# Mutating a nanobody against a MarR family regulator

The target was a MarR family winged helix-turn-helix transcriptional regulator from Sporosarcina.

Target sequence: MSNNSTKNVLDLMRVHYTALRSLAEQLWGDEKDIPITISEWYILSSIQDGNDTITKICSKYDMSRQAAHKFIKGLEGKGIVSSTLSTERKGKKVISLTELGIDCYTETVVLKNKIDLQISERLGKDNFQRLIDLLDREWI

Starting nanobody, numbered sequentially along the chain: EVQLVESGGGLVQAGESLRLSCAASGSEFPIQVFGWYRQPPGKQREGVAAIFSDGSAIYAESVKGRFAISKANAKNTVYLQMNSLRPEDTAVYYCKVIENVSYYWGQGTQVTVSS

Computed backbone of the complex, before any changes:
């Protein structure tokens, strides 16, 4: 009984996210020797948005402190981010991009555009734009 | 294709300031990211700062608080204001842009900071 033809949003989103995650990590591996995951891309994005503490990162991406800490330690070990104590915030731990981290983060911009281009080519430009418009709306 | 022209490099003493500029021409799409990279003598090229289409910027830890990146959208030009320069800031500075799915590099401009 092999039938996954259900057409509800929850199942479709899961399928497409899984495929897009795999594509993103494949494209990354094609361009960079240092492996980082899509979850780590979002940590870099959080820092760029000004969410530069564990607490802020957890809030933005609805992840546990343990998960966020693990991703940050991995990125520190790769030389992509660093943690320092902020003199302005009485020694609070602040996470920032290194020189390598800037290179890595800006590469994620190119790769997201490549993914969008591939989807647009498959679906057609008008359909892709409509998809983006619908995804950008409030659903709940 | 996008062509990039950097200018503003030179020789200065520690503690002084310089302002780099990079003008982009020939783009077919809006430029999403302007970046500054540098290559210190005998070392690999490394990222310094980037500015995005919405005006937000990121900085490497080694330059945060001393360097400021900005852009003039009407001229497709990015600037790097470099204050409180140190001898370790000595490098060839390169402009890089991201246009859609491609990135382009400038030719570089030398910055030398003497002690």
């Amino acid at each position: 009984m092999s039938n996954n033809s259900t057409k509800n949003v929850l199942d479709l989103m899961r399928v497409h996210y899984t495929a897009l995650r795999s594509l993103a990590e494949q494209l990354w591996g094609d361009e960079k020797d240092i492996p980082i995951t899509i979850s780590e891309w979002y940590i870099l994005s959080s820092i760029q948005d000004g969410n530069d503490t564990i607490t802020k990162i957890c809030s933005k991406y609805d992840m546990s402190r343990q998960a966020a800490h693990k991703f940050i330690k991995g990125l520190e070990g790769k030389g992509i981010v660093s943690s320092t104590l902020s003199t302005e915030r009485k020694g609070k731990k602040v996470i920032s991009l290194t020189e390598l981290g800037i290179d890595c983060y800006t590469e994620t911009v190119v790769l997201k555009n490549k993914i969008d281009l591939q989807i647009s080519e498959r679906l057609g430009k008008d359909n892709f734009q409509r998809l983006i418009d619908l995804l950008d709306r409030e659903w709940i | 294709e996008v062509q990039l022209v950097e200018s503003g490099g030179g020789l200065v003493q520690a503690g002084e300031s310089l302002r780099l500029s990079c003008a982009a021409s020939g783009s077919e799409f809006p430029i999403q990211v302007f970046g500054w990279y540098r290559q210190p003598p005998g070392k690999q090229r490394e990222g310094v700062a980037a500015i995005f289409s919405d005006g937000s910027a990121i900085y490497a830890e080694s330059v945060k608080g001393r360097f400021a990146i900005s852009k003039a959208n009407a001229k497709n030009t990015v600037y790097l204001q470099m204050n409180s320069l140190r001898p370790e800031d000595t490098a060839v500075y390169y402009c890089k842009v991201i246009e859609n799915v491609s990135y382009y590099w400038g030719q570089g401009t030398q910055v030398t900071v003497s002690s």

All structures and binding effects described here were predicted by computer, and none was measured at the bench.

Mutant 1 was S56R/I98K. The nanobody's S56, in CDR2, hydrogen-bonded to target Q48, while I98, in CDR3, rested against target T106 and V110. The pair was expected to hurt binding badly, and no reliable complex emerged. A charged lysine may have been a poor fit for isoleucine's largely nonpolar spot, though the arginine could also have been responsible.

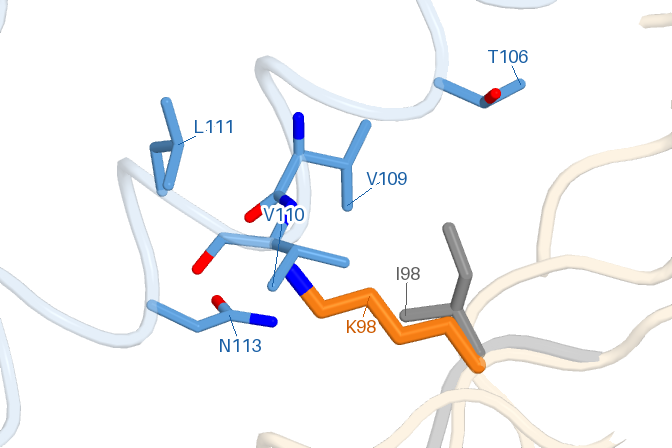
I98K overlaid on the baseline's pose near target T106, V109 and V110, with the old side chain gray, the new one orange and target residues blue. Each close-up shows one of several predicted models, with close polar atoms joined by dashes; only those that persist from model to model count as bonds in the text.

Mutant 2, F52Y/S56D, changed two CDR2 residues. F52 lay against target Q48 and Y105, and S56 had its hydrogen bond to Q48. This design ranked far below the baseline and could not be placed on the target with confidence. Aspartate may have been repelled by target D49, or the tyrosine hydroxyl may have lacked room.

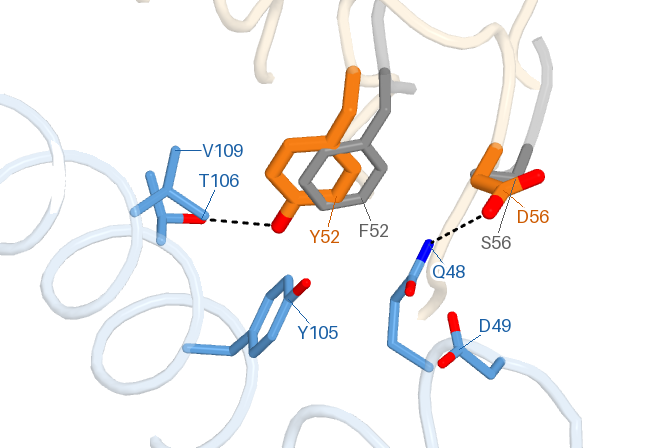
F52Y and S56D with target Q48, D49, Y105, T106 and V109.

Mutant 3 was F52L/I98R, replacing the CDR2 ring beside target Q48 and Y105 and the CDR3 isoleucine on target T106 and V110. The combination was computed to be highly unfavorable, with the binding mode left uncertain. Losing aromatic surface and putting a charge into a hydrophobic contact were both plausible causes.

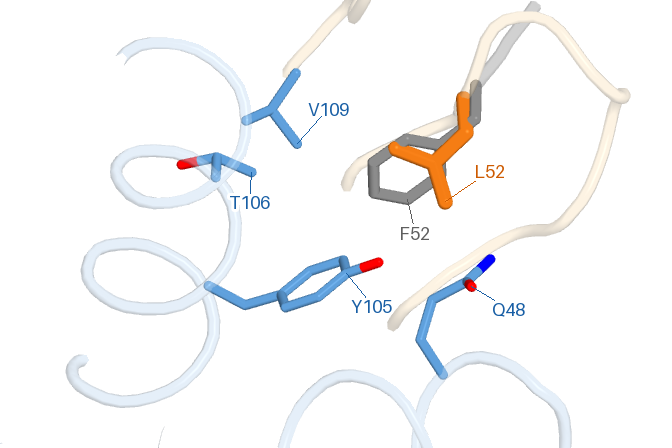
F52L overlaid on the baseline's pose, with target Q48, Y105, T106 and V109.

Mutant 4 made the single CDR3 mutation Y103H, where the tyrosine leaned on target V110. It ranked lower than the baseline, and its position on the target was unclear. Histidine is shorter and mostly uncharged, so it may have covered V110 less well while offering little to the nearby target glutamates.

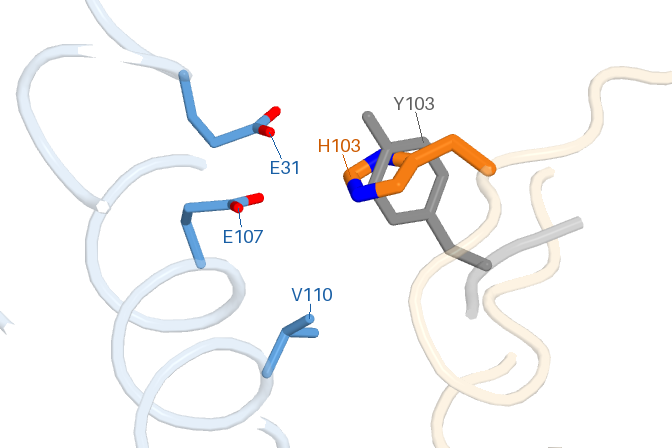
Y103H with target E31, E107 and V110.

Mutant 5 was N100M, in CDR3. The asparagine hydrogen-bonded to target N113 through its backbone. Predicted binding was essentially unchanged, and the starting design remained the baseline. Methionine made the same bond, probably because a main-chain contact depends little on the side chain attached.

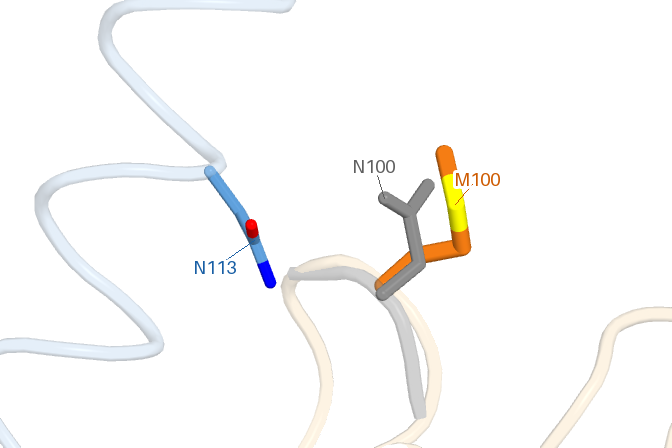
N100M with target N113.

Mutant 6 combined N100D/Y103L in CDR3, at the backbone bond to target N113 and the ring contact with target V110. It was expected to hurt considerably, and no dependable pose was found. Leucine may have lacked tyrosine's reach, or the new negative charge may have suited this acidic surface poorly. The two effects could not be separated.

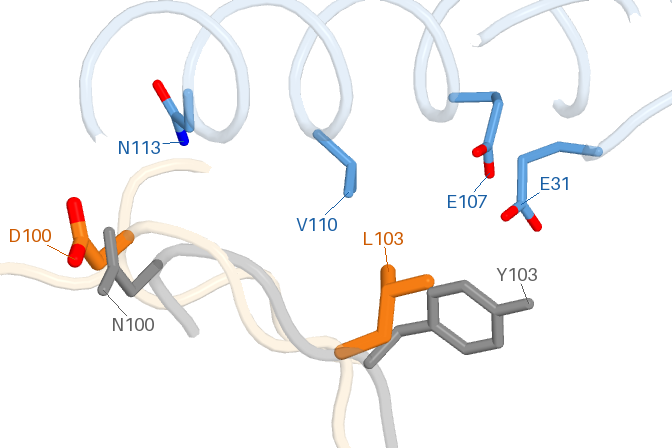
N100D and Y103L with target E31, E107, V110 and N113.

Mutant 7 was K96E. This lysine, at the base of CDR3, formed a salt bridge with target D103. The charge reversal ranked much lower and left no convincing model of the complex. It most likely turned an attraction into a repulsion, and as a lone mutation it gave good evidence that the predicted interface needed this lysine.

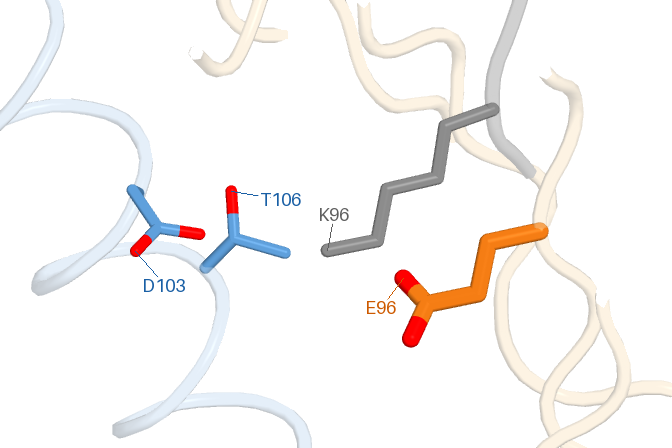
K96E with target D103 and T106.

Mutant 8, S56H, replaced the CDR2 serine that hydrogen-bonded to target Q48. It ranked about level with the baseline and was not kept. The histidine lay against Q48 and hydrogen-bonded to both its side chain and its backbone. The position evidently had room for a larger polar residue, but the extra contacts brought no predicted gain.

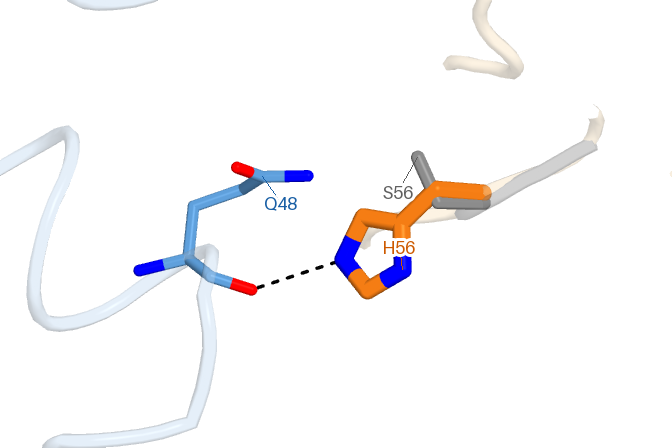
S56H with target Q48.

Mutant 9 was Y59W/N100M. In CDR2, Y59 only grazed target L97 and I102, while N100 in CDR3 had its backbone bond to target N113. Together the mutations were computed to be favorable, and this design became the baseline. W59 remained marginal to the interface, while M100 kept the bond and now reached target L117, a natural hydrophobic partner. Since N100M alone had been neutral, the gain may have come from W59 or from the pairing, and the contacts did not settle which.

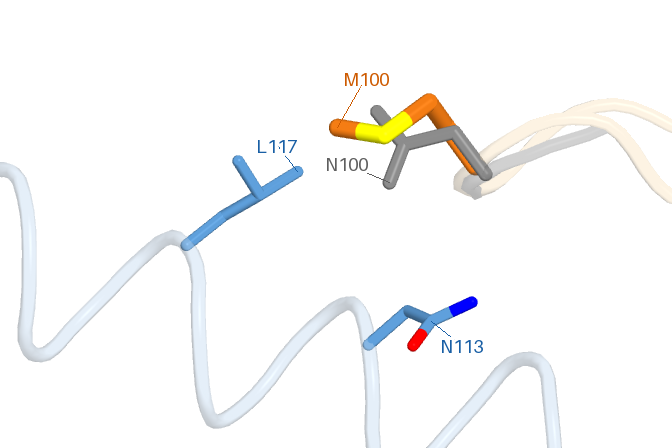
N100M with target N113 and L117.

Mutant 10 introduced W59H/V101D. W59 sat at the fringe near target L97 and I102, and V101, in CDR3, nestled against target N113, K114 and L117. The design fell far down the ranking, with no trustworthy pose. Despite the nearby lysine, aspartate may have been costly to bury beside L117, although losing the tryptophan could also have mattered.

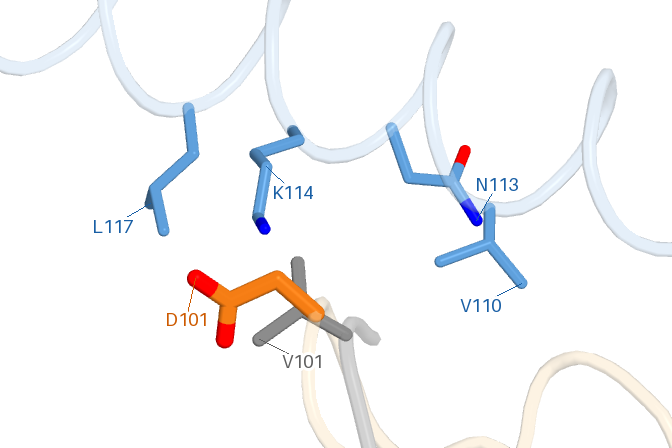
V101D with target V110, N113, K114 and L117.

Mutant 11 was V33F, at a CDR1 valine that touched target V109. It was expected to hurt binding. The phenylalanine met target T106 instead, and the interface shifted around it. The nanobody's F52 also reached T106 and its G47 gained a backbone hydrogen bond to target E99, but its D54 came close to the like-charged target D49. Framework Y37 lost its hold on target D103 and T106, suggesting that the ring was too bulky for this spot.

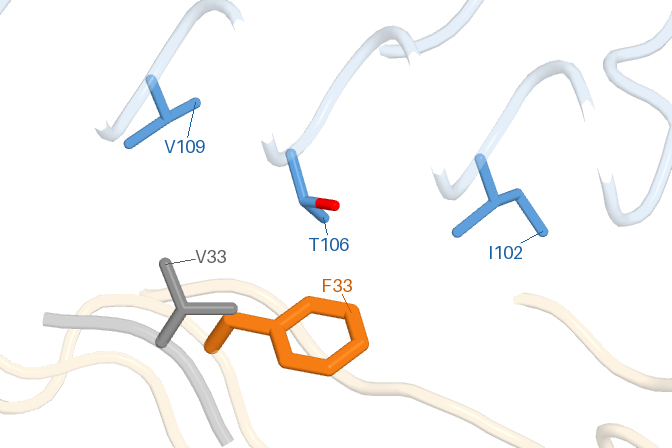
V33F with target I102, T106 and V109.

Mutant 12 was Q32I/A57T. Q32, in CDR1, hydrogen-bonded to target N113, and A57, in CDR2, just brushed target Q48. The pair was computed to be strongly unfavorable, and the nanobody's placement became uncertain. Isoleucine could not supply glutamine's side-chain hydrogen bond, which was one likely cost, but a branched residue at position 57 may have added another.

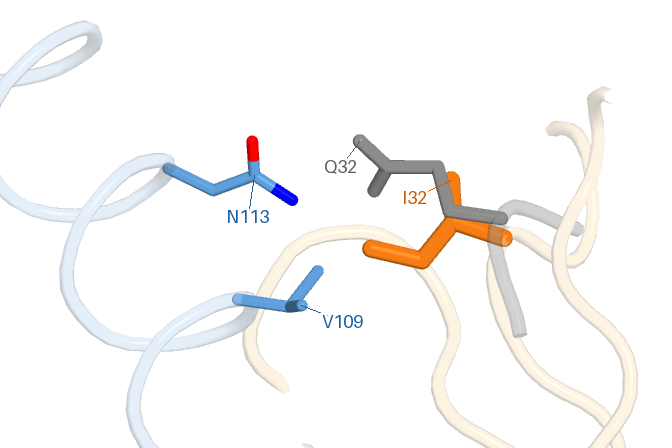
Q32I with target V109 and N113.

Mutant 13 paired F52I/V101I. In the baseline, F52 in CDR2 sat against target Y105 and V109, and V101 in CDR3 against target N113, K114 and L117. Although both positions stayed hydrophobic, the design ranked far lower and gave no reliable binding mode. Shape probably mattered, either because isoleucine could not replace a flat ring or because an extra carbon crowded position 101.

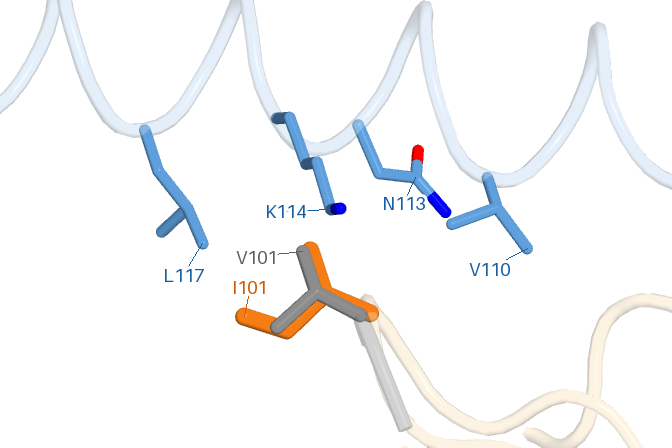
V101I with target V110, N113, K114 and L117.

Mutant 14 was F52W, at the same CDR2 ring beside target Y105 and V109. This mutation was expected to help, and it joined Y59W/N100M in the baseline. Tryptophan kept both contacts and extended to target Q48, against which the nanobody's S56 now also settled. The broader ring probably covered this surface more fully. That fitted the poor showing of leucine and isoleucine, though they, like tyrosine, had only been tried alongside other mutations.

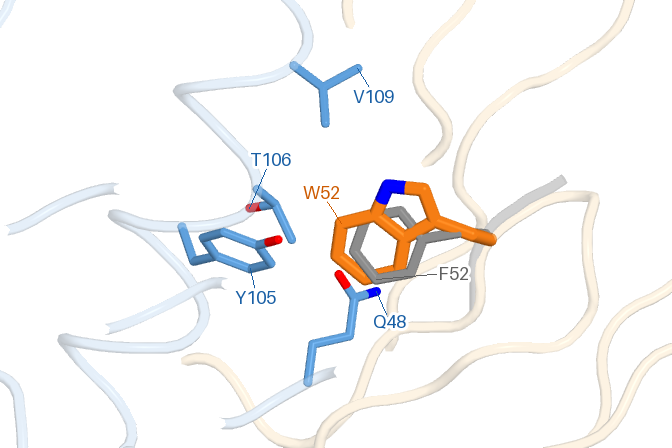
F52W with target Q48, Y105, T106 and V109.

Mutant 15 was A57I/M100F. A57, in CDR2, lay just within reach of target Q48, and M100, in CDR3, touched target L117 and bonded to target N113 through its backbone. The computed effect was very unfavorable. F100 kept those interactions and pressed against N113 as well, and I57 stayed peripheral. However, the nanobody's W52 and S56 both lost contact with Q48, including the serine's hydrogen bond. Either bulkier residue may have nudged CDR2 out of place.

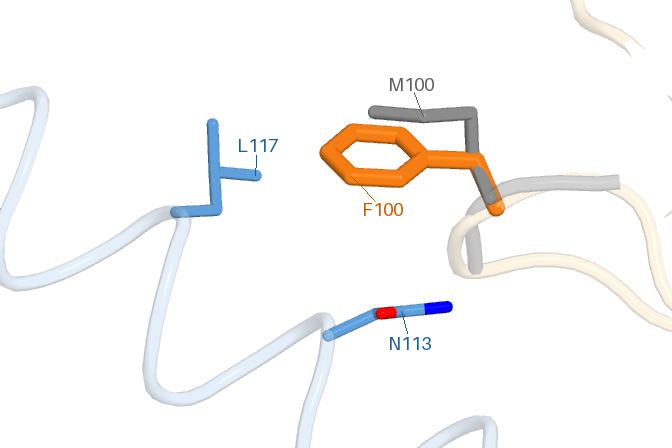
M100F with target N113 and L117.

Mutant 16 was Y103R, in CDR3. In the baseline, this tyrosine hydrogen-bonded to target E107 and lay against it and V110. The mutant ranked higher and became the new baseline. Arginine kept the V110 contact and formed salt bridges with target E31 and E107. Elsewhere, the nanobody's V33 gained contact with target T106, while its Y37 lost a hydrogen bond to that residue. The salt bridges apparently outweighed the closeness of target K32 and K114, and arginine offered a length and charge that histidine and leucine had lacked.

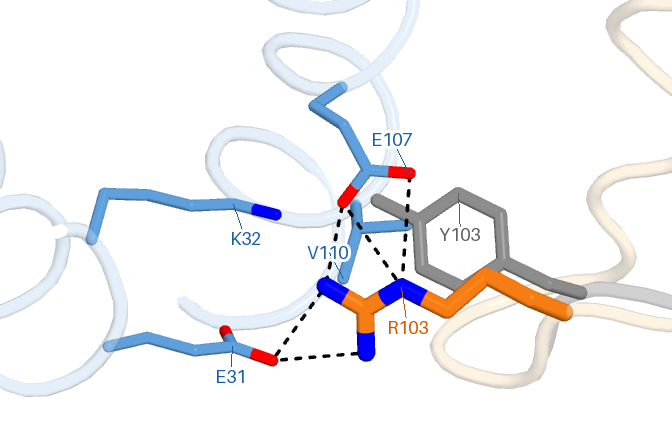
Y103R with target E31, K32, E107 and V110.

The best design overall carried F52W/Y59W/N100M/Y103R. It ranked far above the starting nanobody, and its interface was predicted with confidence.

Final sequence: EVQLVESGGGLVQAGESLRLSCAASGSEFPIQVFGWYRQPPGKQREGVAAIWSDGSAIWAESVKGRFAISKANAKNTVYLQMNSLRPEDTAVYYCKVIEMVSRYWGQGTQVTVSS

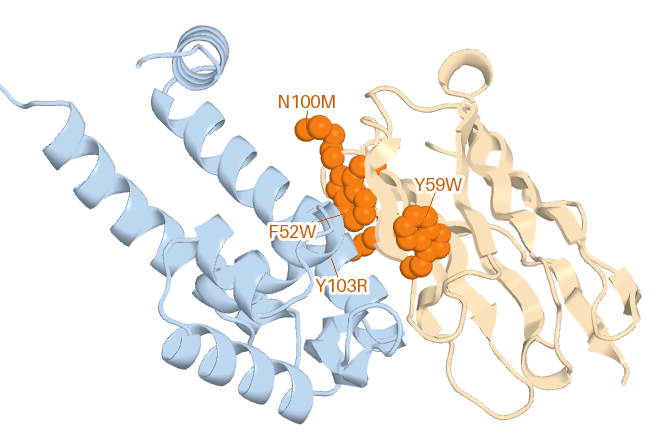
The final complex, with the target in pale blue, the nanobody in pale orange and the side chains that differ from the start as orange spheres.

The predictions favored a binder that covered the target's helical face from I102 to L117 with well-fitted hydrophobic residues. On the nanobody, that meant tryptophan at 52 against target Y105, T106 and V109, and a compact valine at 33. The nanobody's I98 and V101, over target V109, V110 and L117, were never improved on, although they were only changed in pairs. Methionine at 100 reached target L117 and was favored together with tryptophan at 59.

The target's acidic residues called for long, positive side chains on the nanobody: K96 for target D103 and E107, and R103 for target E31 and E107. Hydrogen bonds completed the modelled interface, from the nanobody's Q32 and the backbone of M100 to target N113, from Y37 to target D103, and from S56 to target Q48, where histidine served about as well. The nanobody's I58 lay against target I102 and Y105, and its framework residues 60 to 62 met target L97 and E99, but none of these was varied.

The clearest things to avoid in the nanobody were a negative charge at 96, a bulky ring at 33 and histidine at 103. With less certainty, because the mutations came in pairs, the predictions also argued against charges at 56, 98 or 101, aliphatic residues at 52, branched residues at 57, aspartate or phenylalanine at 100, and giving up the glutamine at 32.